Mutations in a minibinder against Protein yippee-like

The target is Protein yippee-like from Tremellales.

Target sequence: MGKQYRVYLAGESVFVCRQCGNHLAVGESVISKQFHGQHGRALLVDHAVNVYCGKADEREMRTGKHTVRDVSCKVCHTVLGWKYDLAYEFEQKYKENKYILEREMITERPEGRRDAKPRIEEVAMLSRRSPA

Starting binder sequence: DNYSIMELEDKSMDLAVFLKLNGVKGGKRLFDIVDKLIENESKDKKKYRKILKKYLKILMKIFNKVKKAQ

Modelled complex:
């Protein structure tokens, strides 16, 4: 049984996985809420926590050719969006190393305590709960 | 040429973010305008598309000046 660490974010707003509540990004890291994912609006964010990335994949996207990786929730394994590894067009390079989080897969948690500090907890490895 | 509304939104937001993050004069103002325009999407799709095209043209013009000055 392996061990994993889970980061708990703090701030005026925190975006969490809609499926399991796992913390993903603070509101301050959101560059724009008006991007598009595969199924609607998406957030472009500077940094995401409690996620893992899939294989690099070269895609022809609406804004041009990119190399991206699917981004999944560490806890429930829901695919949340993607991470930009490489943008081939000059006007798109600002996206490199940034994340798209699909709004349908996340929710904004109401701020609870503005002075709360981020923390890290060790959690036991859980059996997979996502359906096949 | 005949972009969907989603493509117009994507192209406009991409350029607005680029201009803002690179500190281009007027970039933050244009970002705020485009951000609110998309957030408050008009139910009149023809009018909405026309406004998006207008701002995309403005954003492209500024972007091309920045690109040439590189």
């Amino acid at each position: 049984m392996g061990k994993q660490y889970r980061v708990y974010l703090a701030g005026e707003s925190v975006f969490v996985c809609r499926q399991c509540g796992n913390h993903l990004a603070v509101g301050e890291s959101v560059i724009s809420k008006q991007f598009h994912g595969q199924h609607g609006r998406a957030l472009l964010v500077d940094h995401a926590v409690n996620v893992y990335c899939g294989k690099a994949d070269e895609r022809e996207m609406r804004t041009g050719k990119h190399t991206v990786r699917d981004v999944s929730c560490k806890v429930c394994h829901t695919v949340l969006g993607w991470k930009y590894d490489l943008a081939y067009e000059f006007e798109q390079k600002y996206k490199e190393n940034k994340y798209i989080l699909e709004r349908e897969m996340i929710t904004e948690r109401p701020e609870g305590r503005r002075d709360a500090k981020p923390r890290i907890e060790e959690v036991a490895m859980l059996s997979r709960r996502s359906p096949a | 040429d005949n972009y969907s509304i989603m493509e117009l939104e994507d192209k406009s937001m991409d350029l607005a973010v680029f201009l803002k993050l690179n500190g281009v004069k007027g970039g933050k103002r244009l970002f705020d305008i485009v951000d609110k325009l998309i957030e408050n999407e008009s139910k009149d799709k023809k009018k909405y598309r026309k406004i998006l095209k207008k701002y995309l043209k403005i954003l492209m013009k500024i972007f091309n000046k920045v690109k040439k000055a590189q």

All structures here are computational predictions, and each effect is calculated from the modelled interface rather than measured.

1. The starting binder is the first template. Its Glu39, in helix 2, only grazes the target's Gln34. What does Glu39→Arg do? Result: Predicted binding is reduced, and the template is kept. The mutant cannot be placed reliably on the target, so its contacts are unknown. Reversing the charge may be unfavorable here, though the slight contact with Gln34 does not explain the loss.

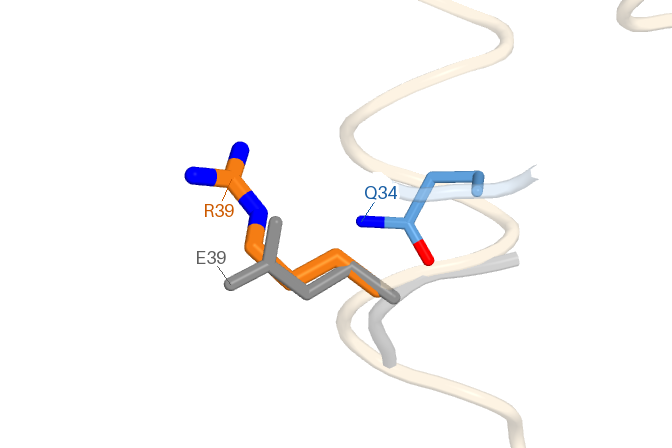
Binder Glu39→Arg beside target Gln34, with the old side chain gray, the new one orange and target residues blue. In every panel, a dashed line is a polar contact in that particular model; the discussion ignores those that don't recur across predictions.

2. Binder Asp10, in helix 1, rests against the target's His36, hydrogen-bonds to it and forms a salt bridge with the target's Arg62. How does Asp10→Trp fare? Result: Computed binding goes down, so Asp10 stays. The mutant's bound position is uncertain. A bulky, neutral indole cannot replace a carboxylate as a charge partner for arginine, which probably contributes to the loss.

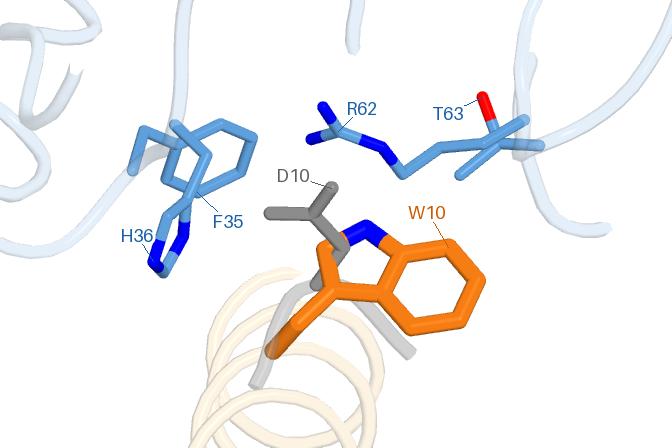
Binder Asp10→Trp with target Phe35, His36, Arg62 and Thr63.

3. In helix 1, binder Met6 lies against the target's His36 and Arg62, while binder Glu39 brushes target Gln34. What follows from combining Met6→His and Glu39→Asp? Result: The pair is expected to hurt and is not carried forward. No dependable bound arrangement emerges. One mutation replaces a flexible nonpolar chain with a polar ring and the other shortens an acid, and either could be responsible.

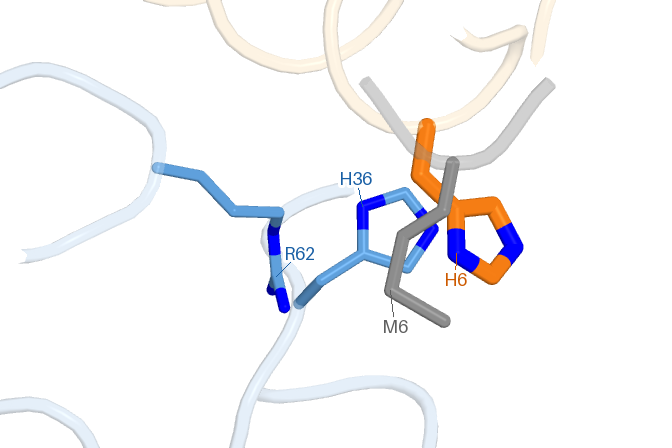
Binder Met6→His with target His36 and Arg62.

4. Glu39→Leu puts a nonpolar side chain where the binder lightly touches the target's Gln34. How does the prediction respond? Result: There is a predicted loss, with no trustworthy picture of the new contacts, and Glu39 is retained. Since arginine and leucine both do worse than glutamate, the acidic group itself may be useful here.

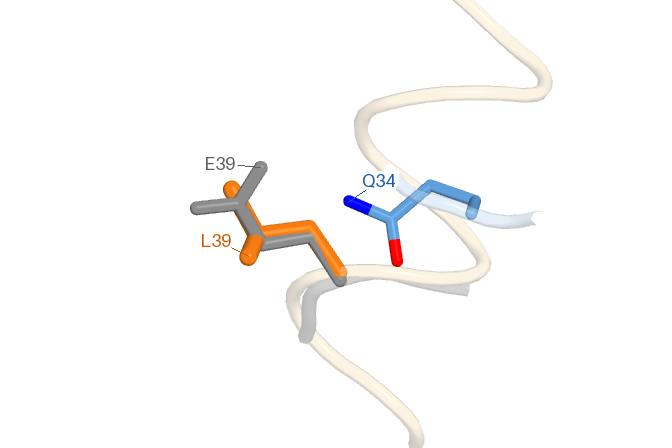
Binder Glu39→Leu beside target Gln34.

5. Binder Glu7, in helix 1, makes only glancing contact with the target's Arg62. What is the effect of Glu7→Asp, which keeps the charge on a shorter side chain? Result: Computed binding goes down sharply, and the template stands. The mutant has no well-defined placement, and the old contact hardly accounts for so large an effect. Aspartate's shorter reach and lower tendency to form helices are possible causes.

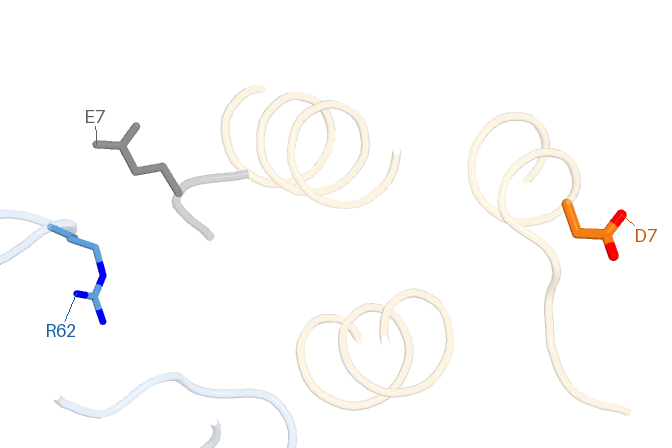
Binder Glu7→Asp near target Arg62, with the mutant overlaid on the template's pose.

6. Binder Lys11, in helix 1, has no consistent partner on the target, and binder Glu39 skims target Gln34. What happens with Lys11→Gln plus Glu39→Leu? Result: Predicted binding is greatly reduced, and neither mutation is kept. How this mutant would sit on the target is unclear. The loss exceeds that of Glu39→Leu alone, suggesting that replacing Lys11 adds a cost in this setting, perhaps through charge interactions within the binder.

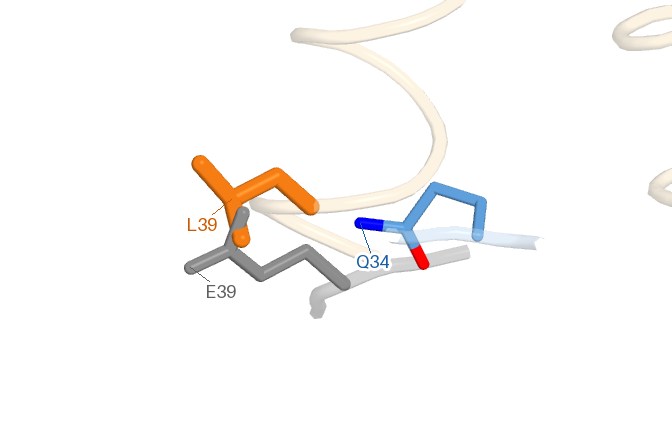
The Glu39→Leu mutation of the double mutant, beside target Gln34.

7. Met6→Glu places an acid where the binder's methionine leans on the target's His36 and Arg62. Does computed binding change? Result: It is essentially unchanged, so the template keeps Met6. Glu6 still lies against His36 and now forms a salt bridge with Arg62. The new attraction may be offset by the cost of drawing charged groups partly out of water.

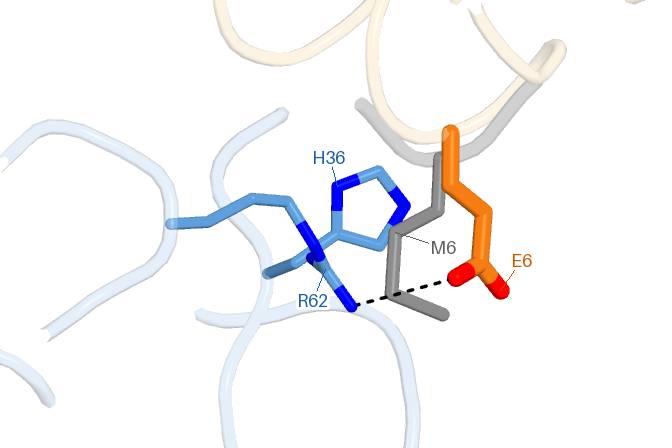
Binder Met6→Glu with target His36 and Arg62.

8. Binder Ile38, in helix 2, sits against the target's Gln34, and binder Met6 against target His36 and Arg62. How does a mutant with Met6→Gln and Ile38→Tyr compare? Result: It is predicted to be strongly deleterious and is set aside. The complex is too uncertain to show new contacts. Because position 6 accepts glutamate, which resembles glutamine in shape, crowding by the larger Tyr38 is a plausible cause, but neither mutation is tested alone.

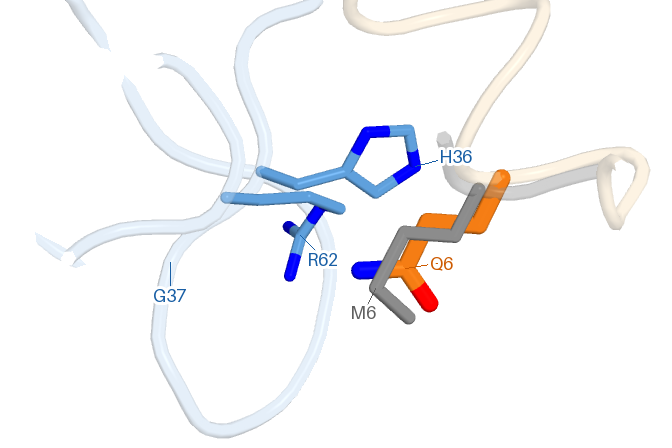
Binder Met6→Gln with target His36, Gly37 and Arg62.

9. Binder Asp10 hydrogen-bonds to the target's His36 and pairs with its Arg62, while binder Asp35, in helix 2, hydrogen-bonds to target Gln34. What do Asp10→Phe and Asp35→Leu do together? Result: They bring a large predicted loss, and both aspartates stay. No reliable binding mode is found. Neither new side chain can make the old polar bonds, a likely reason for the loss, although the share due to each is unknown.

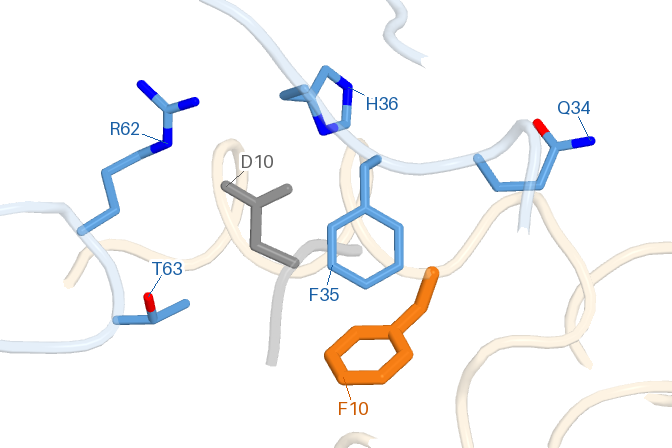
Binder Asp10→Phe, overlaid on the template's pose, with target Gln34, Phe35, His36, Arg62 and Thr63.

10. Binder Phe18, in helix 1, nestles against the target's Phe90, Glu91 and Tyr94, whereas binder Lys36, in helix 2, makes no lasting target contact. What comes of Phe18→Trp with Lys36→Tyr? Result: Predicted binding is improved, and this mutant becomes the template. Trp18 meets the same target residues, and Tyr36 also lacks a regular partner. The larger indole may cover this largely aromatic patch more fully, but the gain cannot be assigned to either mutation alone.

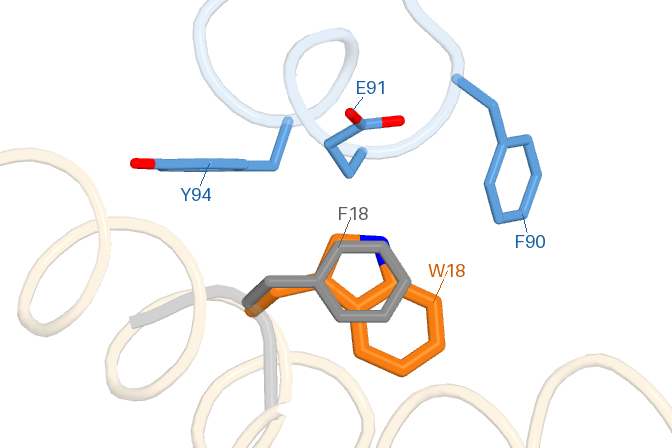
Binder Phe18→Trp with target Phe90, Glu91 and Tyr94.

11. Binder Asp14, in helix 1, hydrogen-bonds to the target's Gln92 and Tyr94 and forms a salt bridge with its Lys95. What does Asp14→Ile do? Result: Computed binding goes up, and Ile14 joins the template. It fits against target Phe35, Thr63, Glu91 and Gln92, with a backbone hydrogen bond to Tyr94. The salt bridge is gone, and binder Asp10 no longer presses against target His36. The site probably rewards nonpolar packing more than polar bonds from a charge that must shed water to make them.

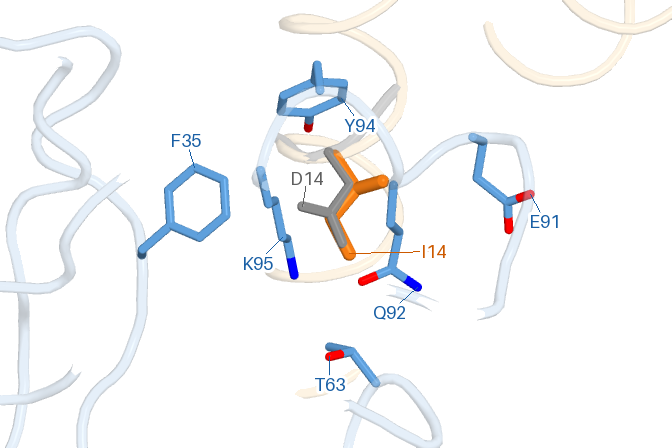
Binder Asp14→Ile with target Phe35, Thr63, Glu91, Gln92, Tyr94 and Lys95.

12. Binder Leu37, in helix 2, has no persistent contact with the target. Does Leu37→Ile make a difference? Result: The mutation is expected to help and is carried into the template. Ile37 does not steadily touch the target either, so the contacts leave the gain unexplained. A subtle change in how the binder's helices fit together is one possibility.

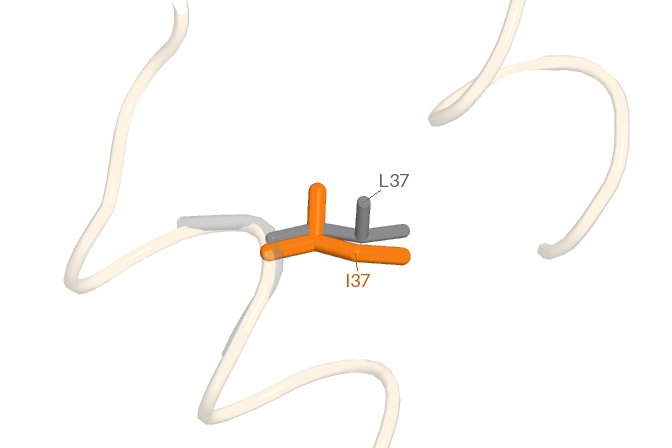
Binder Leu37→Ile, with no target residue close enough to be drawn.

13. In helix 3, binder Lys67 lies against the target's Phe90. What is the outcome of Lys67→Ser? Result: The mutation is predicted to be roughly neutral, and Lys67 remains. The short serine only just reaches Phe90, and binder Ile14 loses its packing against target Phe35. Those particular contacts seem to contribute little in this template.

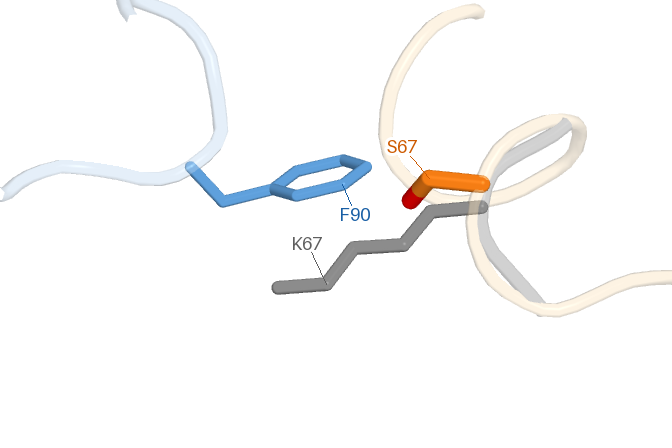
Binder Lys67→Ser beside target Phe90.

14. In helix 1, binder Leu15 rests on the target's Glu91, and binder Trp18 on its Phe90, Glu91 and Tyr94. How do Leu15→Arg and Trp18→Tyr fare together? Result: Computed binding falls steeply, and the template is unchanged. The mutant's placement is doubtful, so there is no evidence of a salt bridge between Arg15 and Glu91. Both mutations add polarity, which may disrupt packing on this patch, but their effects cannot be separated.

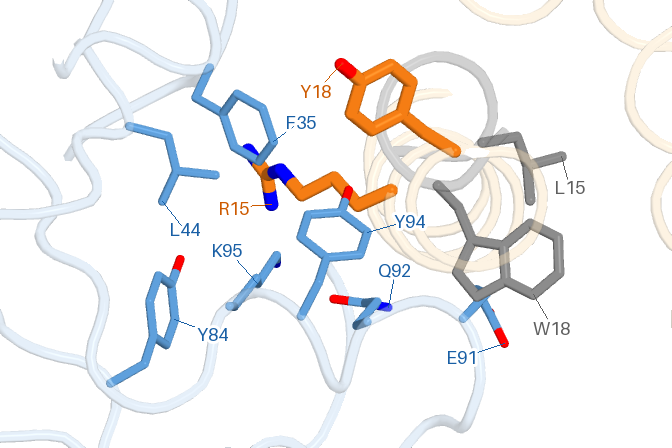
Binder Leu15→Arg and Trp18→Tyr, overlaid on the template's pose, with target residues including Glu91, Gln92, Tyr94 and Lys95.

15. Binder Met13, in the middle of helix 1, lies across the target's Ser32, Gln34 and Phe35. What happens with Met13→Asp? Result: A large predicted loss follows, so Met13 is retained. The prediction does not settle on a bound arrangement. A short, charged side chain probably cannot reproduce methionine's fit beside Phe35, and it may also weaken the helix.

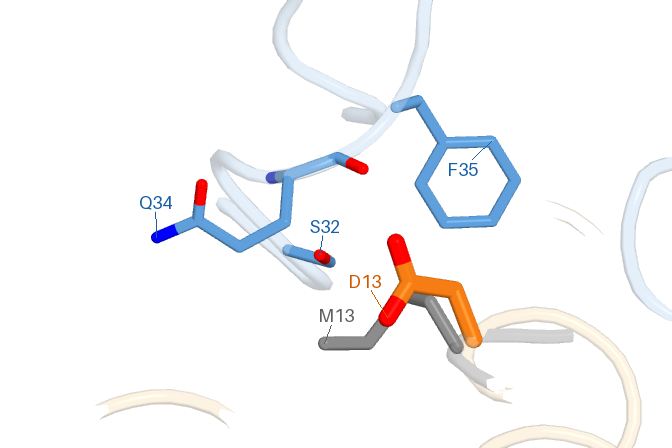
Binder Met13→Asp, overlaid on the template's pose, with target Ser32, Gln34 and Phe35.

16. Met6→Tyr introduces an aromatic ring where the binder's methionine meets the target's His36 and Arg62. What is its effect? Result: Predicted binding is about the same, and the template keeps Met6. Tyr6 lies against those same target residues. Together with the neutral glutamate mutant, this suggests that quite different side chains can serve here if they reach His36 and Arg62.

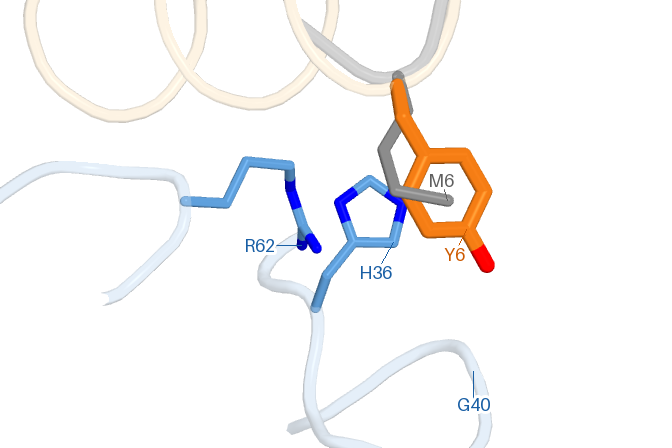
Binder Met6→Tyr with target His36, Gly40 and Arg62.

17. Binder Ile14 contacts the target's Phe35, Thr63, Glu91 and Gln92, and binder Trp18 covers its Phe90, Glu91 and Tyr94. What follows from Ile14→Ser with Trp18→Phe? Result: The pair is expected to hurt considerably and is not adopted. Ser14 keeps the backbone hydrogen bond to Tyr94 but trades isoleucine's packing for hydrogen bonds to Gln92 and Tyr94. Phe18 retains tryptophan's partners, while binder Asp10 loses its packing against target Thr63. Reduced nonpolar contact at position 14 is a likely cause, though the smaller ring at 18 may contribute.

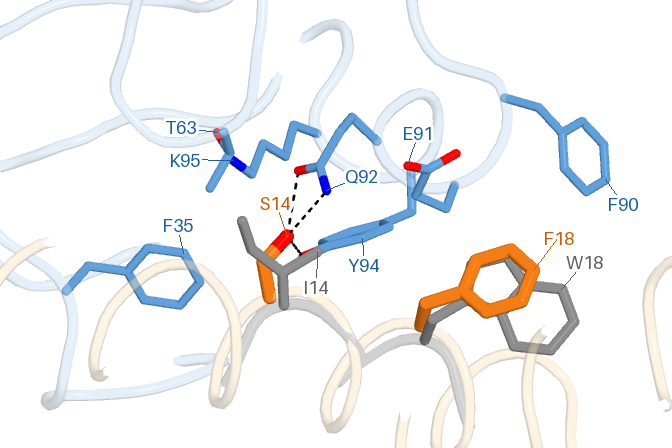
Binder Ile14→Ser and Trp18→Phe with target Phe35, Thr63, Phe90, Glu91, Gln92, Tyr94 and Lys95.

18. Ile14→Asp restores the starting residue where the binder's isoleucine meets target Phe35, Thr63, Glu91 and Gln92. How does this mutant compare with the template? Result: Predicted binding is greatly reduced, and Ile14 stays. Asp14 regains its hydrogen bonds to target Gln92 and Tyr94 and its salt bridge with target Lys95, but the packing disappears. This single mutation supports the inference that nonpolar bulk is worth more here than those polar bonds.

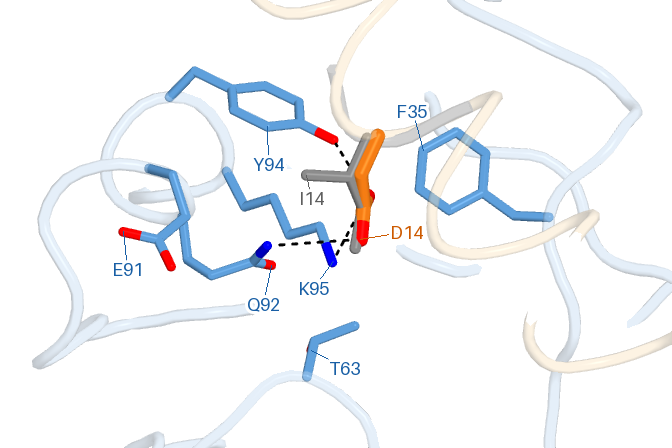
Binder Ile14→Asp with target Phe35, Thr63, Glu91, Gln92, Tyr94 and Lys95.

The best design overall is mutant 12, which carries Asp14→Ile, Phe18→Trp, Lys36→Tyr and Leu37→Ile. Its predicted binding is far better than that of the starting binder, and its interface is modelled with confidence.

Final binder sequence: DNYSIMELEDKSMILAVWLKLNGVKGGKRLFDIVDYIIENESKDKKKYRKILKKYLKILMKIFNKVKKAQ

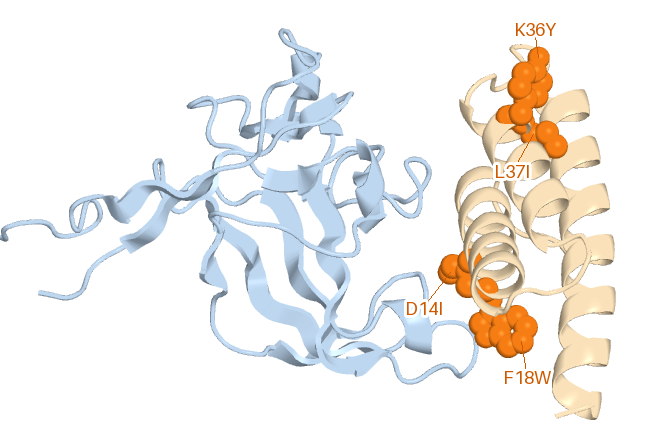
The whole final complex, with the target pale blue, the binder pale orange and the side chains that differ from the start as orange spheres.

Against this target, the predictions favor an interface carried by binder helix 1, with a nonpolar face made of Met13, Ile14, Val17, Trp18 and Leu21 over the region around target Phe35, Phe90 and Tyr94. The clearest preferences are for isoleucine at 14 and methionine at 13 over aspartate. A large aromatic residue appears to suit position 18, though the gain with tryptophan is seen only alongside Tyr36. Isoleucine is also favored at 37, despite making no steady contact with the target.

Around that face, the predictions favor keeping the binder's acids. In the final model, Glu7 lies against target Arg62, while Glu9 and Asp10 hydrogen-bond to target His36 and pair with target Arg41 and Arg62, respectively. Binder Asp35 and Glu39 hydrogen-bond to target Gln34, and Glu39 also forms a salt bridge with target Arg103, which may explain its sensitivity to replacement. There is more freedom at binder position 6, which accepts glutamate or tyrosine, and at 67, which accepts serine. The predictions argue against shortening Glu7, putting an aromatic ring at 10, removing the acid at 39, or exchanging the nonpolar side chains at 13 and 14 for short polar ones, even where new hydrogen bonds would form.